# Substitutions in a nanobody against a Helicobacter rhodanese domain-containing protein

The nanobody covers a largely helical surface of a rhodanese domain-containing protein from Helicobacter. Aromatic and methionine side chains are prominent there, with polar and acidic groups among them and in adjoining loops.

Target sequence: MNYSPIHPSSAEPICSANVIALLENTPDIQIIDIRESSDYAVDHIDGAKNFPMQDFASLSQEILAHPQTAYLLHCYSGYTVSVYGSYLVEMGAKNVYYFDESFYELKQALQNHHKQEQ

Starting nanobody: QVQLVESGGGLVQPGGSLRLSCAASGSISSIIFMGWYRQAPGKQRELVAHIFSDGSTNYADSVKGRFTISRDNAKNTVYLQMNSLKPEDTAVYYCNELSVSRSPSNPRGYIAHPSWGQGTQVTVSS

A model of the two together, with the target as the first chain:
């Protein structure tokens, strides 16, 4: 049993309850959508960049090239970005967050916040 | 389902070299990366190197300049050339891979659980 945890540290999980605080405290945060480009084209978070799941190498190059920039990763359900977040931290990424809920919950949280500011 | 078999470990003197191999077989779909990790007794497993499907690489700082990861796509095999070995390189070396699985019923795909090999022992000692 020489097995240790695959990823001894991971990116920070963010849920609907915390995402607004993150965005307000980190106004230059980059939102990354790892869903397929066809789903991104149908609907996506305003300002989010799309790195479909297969393009992890390109995503990692983007994040590692900007060590002072914060990134919030999301997918359909939160699972894939939790895995990607762990590998990114192992590779040296310092400011990576992932949304631990579905794309729809992210959209809803942002839409509710926008309505409150009206 | 991917099967991974590591080989090439052994006992070597400080300053020596070894070349590890990781052969992948089974249902190999869209591989995102293959990589090497290592675990010394009483320590957590740590990243050594990744090679991505586009051929780009990433190395842990402790091995940069000494280790080289490479891939033979025809054989679905990844290699780790380890030069200038030090006693602190002593560990069990594990290969892993990460891939996306897609099907007609799930065209969006999912991350298959990471596959790991059984490991190969590298011992660097006088």
């Amino acid at each position: 049993m020489n097995y240790s945890p695959i990823h001894p540290s991971s990116a920070e999980p963010i849920c609907s309850a915390n995402v607004i605080a993150l965005l307000e405290n980190t106004p230059d945060i980059q939102i990354i959508d790892i869903r397929e480009s066809s789903d991104y084209a149908v609907d996506h978070i305003d300002g989010a960049k799309n790195f479909p799941m297969q393009d992890f190498a390109s995503l990692s190059q983007e994040i590692l090239a900007h060590p002072q920039t914060a990134y919030l990763l999301h997918c359909y359900s939160g699972y894939t970005v939790s895995v990607y977040g762990s590998y990114l931290v192992e590779m040296g990424a310092k400011n990576v967050y992932y949304f631990d809920e579905s794309f729809y919950e992210l959209k809803q949280a942002l839409q509710n916040h926008h309505k409150q500011e009206q | 389902q991917v099967q991974l078999v590591e080989s090439g470990g052994g006992l070597v003197q400080p300053g020596g070299s070894l070349r590890l191999s990781c052969a992948a077989s089974g249902s190999i779909s869209s591989i995102i990366f293959m990589g090497w990790y290592r675990q010394a007794p009483g320590k957590q497993r740590e990243l050594v190197a990744h090679i991505f499907s586009d051929g780009s690489t990433n190395y842990a700082d402790s091995v940069k300049g000494r280790f080289t990861i490479s891939r033979d796509n025809a054989k679905n095999t990844v290699y780790l050339q380890m030069n200038s070995l030090k006693p602190e390189d002593t560990a069990v070396y594990y290969c892993n891979e990460l891939s996306v699985s897609r099907s007609p019923s799930n065209p969006r795909g999912y991350i298959a659980h990471p596959s790991w090999g059984q490991g190969t022992q590298v011992t660097v000692s006088s």

Every structure here, and every gain, loss or neutral effect, is computed rather than measured. Numbering runs sequentially along each chain, without an antibody scheme. Substitutions are always in the nanobody, and each mutant is compared with its parent, the best design so far.

1. F52->Y adds a hydroxyl to a CDR2 ring that rests against target F56 and A57. The modelled interface is essentially unchanged, and the parent stays. Tyrosine keeps the same partners, suggesting that the ring does the work and the hydroxyl adds little.

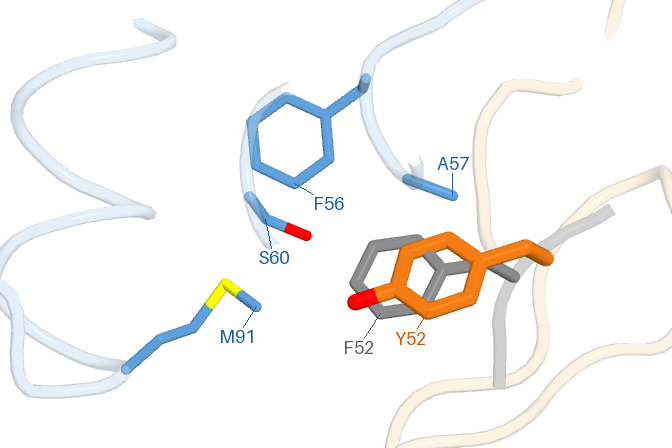
F52->Y beside target F56, A57, S60 and M91, with the old side chain gray, the new one orange and target residues blue. Each close-up shows one of several predicted models, with close polar atoms joined by dashes; only those that persist from model to model count as bonds in the text.

2. G109->D gives a side chain to a CDR3 glycine that only grazes target M53. The modelled interface improves, making this mutant the parent. The aspartate lies against target Y76 and hydrogen-bonds to target S77, while nanobody N106 also reaches that tyrosine. Anchoring CDR3 here probably outweighs the contacts lost elsewhere.

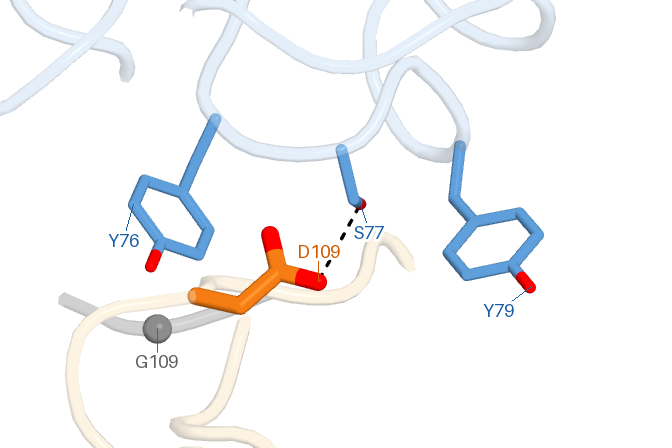
G109->D near target Y76, S77 and Y79, with the old binder laid onto the new pose.

3. I32->T/R102->H replaces a CDR1 isoleucine touching target Q54 and F56, and a CDR3 arginine salt-bridged to target E36. Here the modelled interface deteriorates. Threonine scarcely reaches target M53 and F56, and histidine only brushes the glutamate. Lost hydrophobic packing, lost charge pairing or both could be responsible.

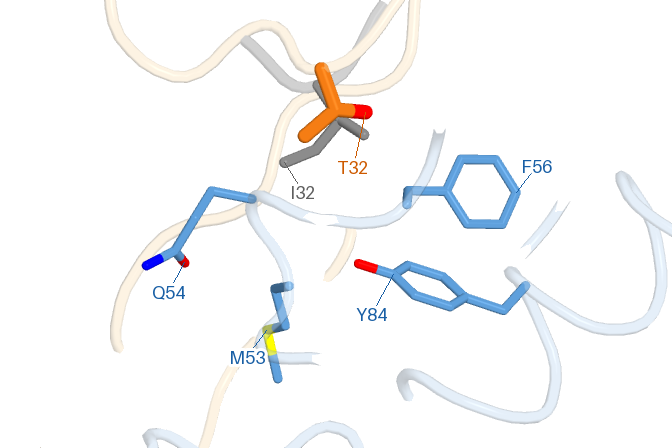
I32->T with target M53, Q54, F56 and Y84.

4. N96->M/D109->L alters a CDR3 asparagine that touches and hydrogen-bonds to target Y87, plus the aspartate at target Y76 and S77. The pair makes the modelled interface deteriorate. Methionine still meets target Y87, but leucine makes little contact. Neither keeps its predecessor's hydrogen bond, a plausible cost of turning polar groups into hydrophobic ones.

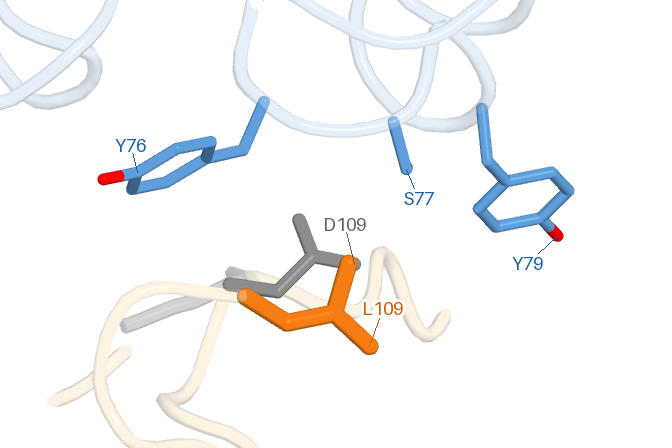
D109->L with target Y76, S77 and Y79.

5. E97->L/D109->W changes a CDR3 glutamate in marginal contact with target Y87, and again the aspartate bonded to target S77. Relative to the parent, the modelled interface deteriorates. The pose shifts, and leucine finds no steady partner. Tryptophan lies against target E36, M53 and Q54, with a backbone hydrogen bond to E36. These contacts may not repay the lost anchor, although the leucine could also contribute.

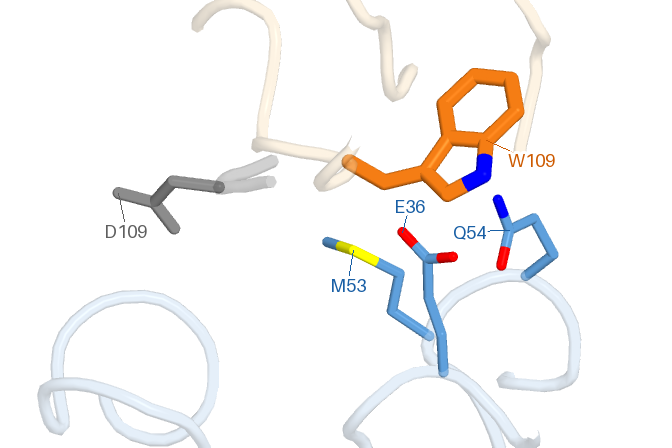
D109->W near target E36, M53 and Q54, with the old binder laid onto the new pose.

6. F33->P/H50->R replaces a CDR1 ring contacting target F56 and Y87, and a CDR2 histidine contacting target M91. The modelled interface deteriorates sharply. The nanobody shifts, with proline making no lasting contact and arginine just skimming M91. Proline may distort the loop, and a charged arginine may suit this hydrophobic patch poorly, but their effects cannot be separated.

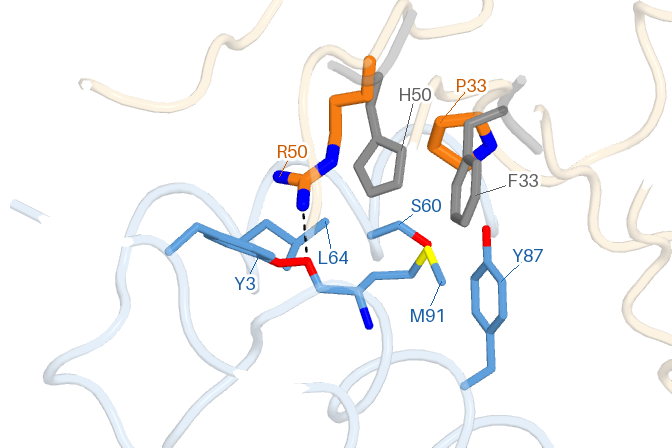
F33->P/H50->R near target Y3, S60, L64, Y87 and M91, with the old binder laid onto the new pose.

7. I32->V/N96->F changes the isoleucine beside target Q54 and F56, and the asparagine bonded to target Y87. A large deterioration of the modelled interface follows. Valine retains only F56, and phenylalanine touches Y87 without the hydrogen bond. The salt bridge from framework R45 to target E90 also disappears, so the bulky ring perhaps disturbs its neighbours while valine underfills its site.

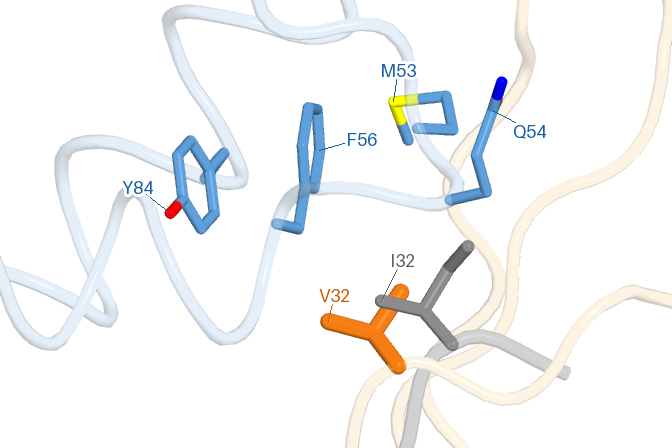
I32->V with target M53, Q54, F56 and Y84.

8. R108->N/D109->L removes adjacent CDR3 charges. The arginine pairs with target D39, touches target Y76 and hydrogen-bonds to target Y104, but sits near the target's like-charged R35; the aspartate holds target Y76 and S77. The modelled interface deteriorates. Asparagine keeps only Y76, and leucine has no steady contact. Each mutant that replaces nanobody D109 has fared worse, which suggests it matters, though none changes it alone.

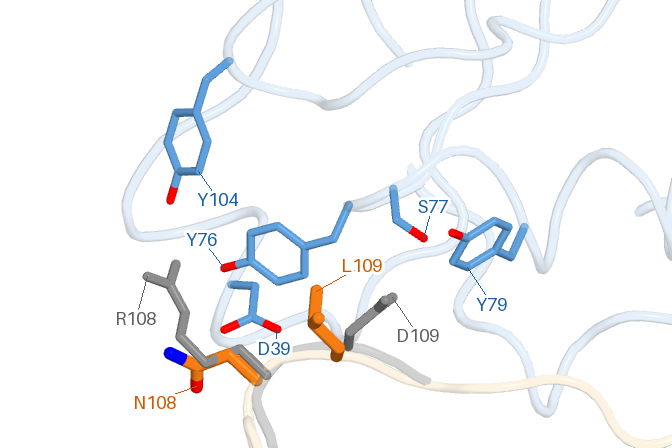
R108->N/D109->L with target D39, Y76, S77, Y79 and Y104.

9. I32->W enlarges the CDR1 side chain that meets target Q54 and F56. With this single substitution, the modelled interface deteriorates greatly. Tryptophan contacts target M53 and Q54 but leaves F56. The indole is probably too large to sit where isoleucine does.

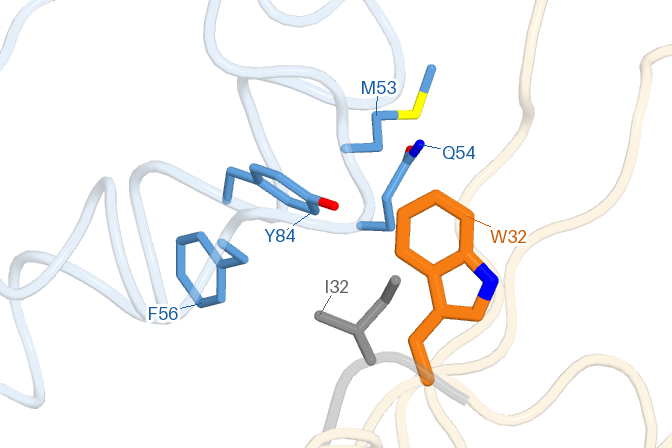
I32->W with target M53, Q54, F56 and Y84.

10. F33->V/R108->I replaces the ring against target F56 and Y87, and the arginine among target R35, D39, Y76 and Y104. The modelled interface improves, and both substitutions carry forward. Valine keeps the ring's partners, whereas isoleucine only grazes Y76. A smaller residue at 33 may fit better, or relief of charge repulsion may offset the lost salt bridge; the contacts do not settle which.

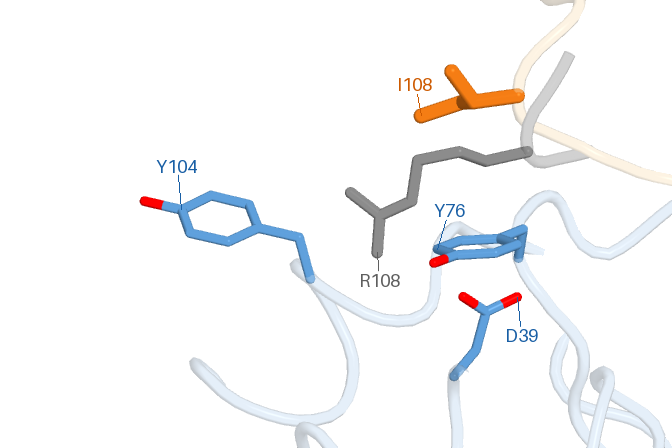
R108->I with target D39, Y76 and Y104.

11. H50->V shortens the CDR2 residue that, in this parent, touches target Y87 and M91. The result is a deterioration of the modelled interface. Valine reaches only M91, and hydrogen bonds rearrange along CDR3. Histidine's flat ring seems better able to span this site.

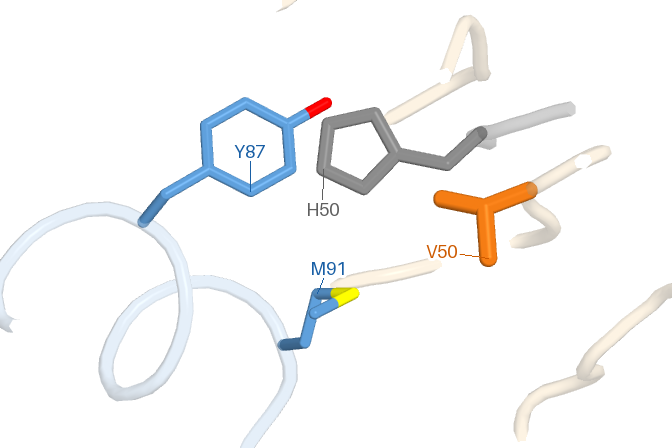
H50->V with target Y87 and M91.

12. N58->F/I108->R changes a CDR2 asparagine at the fringe of target L64 and M91, and the isoleucine grazing target Y76. The modelled interface holds about level, so the parent is retained. Phenylalanine settles against L64 and M91, and arginine recovers its earlier contacts along with its closeness to target R35. Either both effects are small or they cancel; added contacts do not guarantee improvement.

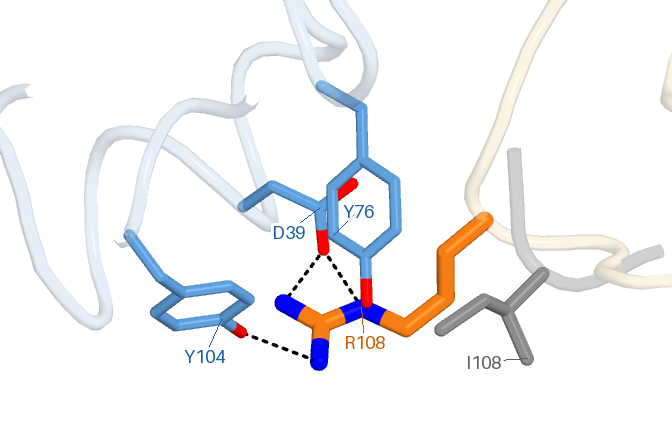
I108->R with target D39, Y76 and Y104.

13. F52->G removes the CDR2 side chain now lying against target F56, A57 and M91. The modelled interface deteriorates severely. Glycine hardly reaches A57, and the pose shifts, bringing nanobody D54 near the like-charged target D55. Since tyrosine is tolerated here, an aromatic ring probably helps seat the nanobody.

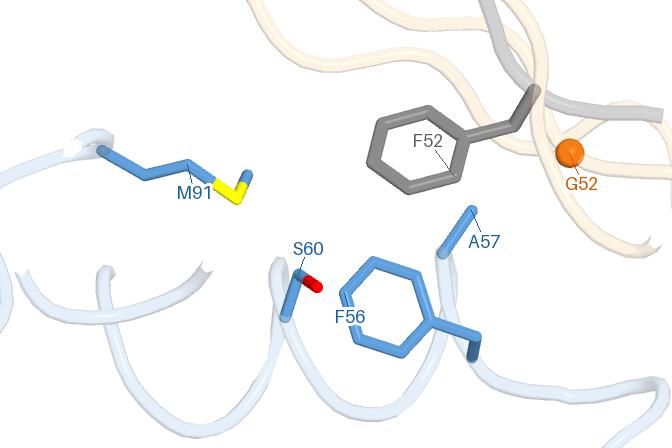
F52->G with target F56, A57, S60 and M91.

14. S30->R/V33->L alters CDR1 at a serine with no steady target contact and at the valine touching target F56 and Y87. The modelled interface improves, and this mutant becomes the parent. Arginine forms a salt bridge with target E36 and both touches and hydrogen-bonds to target Q54; leucine keeps valine's partners. The new polar contacts are a plausible explanation, but leucine's fit may also help.

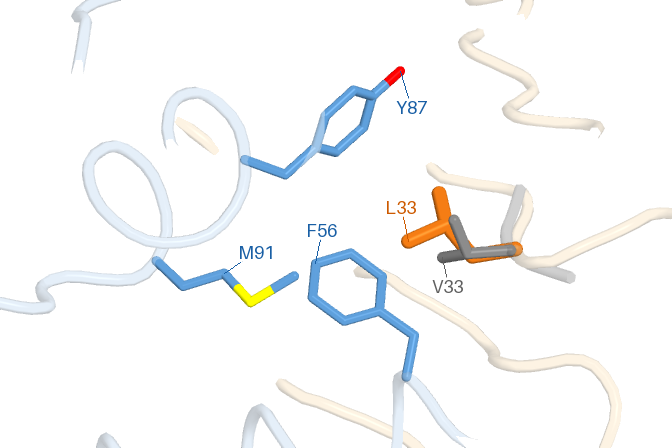
V33->L with target F56, Y87 and M91.

15. N96->F/L98->R replaces the asparagine bonded to target Y87 and a CDR3 leucine nestled among target F56, Y84 and Y87. The modelled interface deteriorates drastically. No reliable pose emerges, so new contacts cannot be assigned. Burying a charge among those rings is probably costly, though phenylalanine at 96 also appears in the much poorer mutant 7.

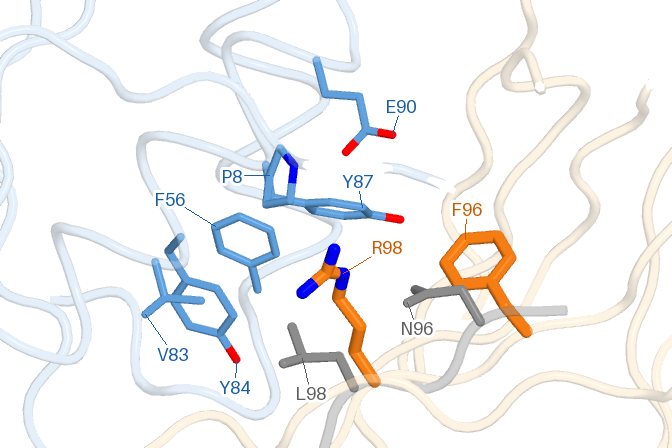
N96->F/L98->R with target P8, F56, V83, Y84, Y87 and E90.

The best design is mutant 14, which carries S30->R/F33->L/R108->I/G109->D relative to the start. Its modelled interface is greatly improved and is predicted with confidence.

Final sequence: QVQLVESGGGLVQPGGSLRLSCAASGSISRIILMGWYRQAPGKQRELVAHIFSDGSTNYADSVKGRFTISRDNAKNTVYLQMNSLKPEDTAVYYCNELSVSRSPSNPIDYIAHPSWGQGTQVTVSS

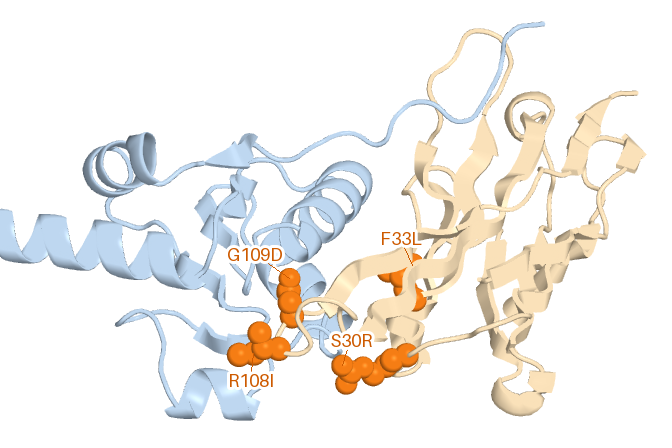
The final complex, with the target pale blue, the nanobody pale orange and side chains that differ from the start as orange spheres.

The predictions favor a binder that covers target F56, Y84, Y87 and M91 with well-sized, mostly hydrophobic side chains. In this nanobody, that means an aromatic ring at 52, isoleucine at 32 and histidine at 50, each supported by single substitutions. Paired substitutions also point, less directly, to a modest aliphatic residue at 33 and leucine at 98.

Around that core, the predictions favor matched polar groups: nanobody D109 for target S77, nanobody N96 for target Y87, and probably nanobody R30 for target E36 and Q54. Position 108 appears more permissive. They disfavor stripping the ring from 52, placing tryptophan at 32 or shrinking 50 to valine, as well as combinations that bring proline or arginine into the hydrophobic core or trade hydrogen-bonding side chains for hydrophobic bulk.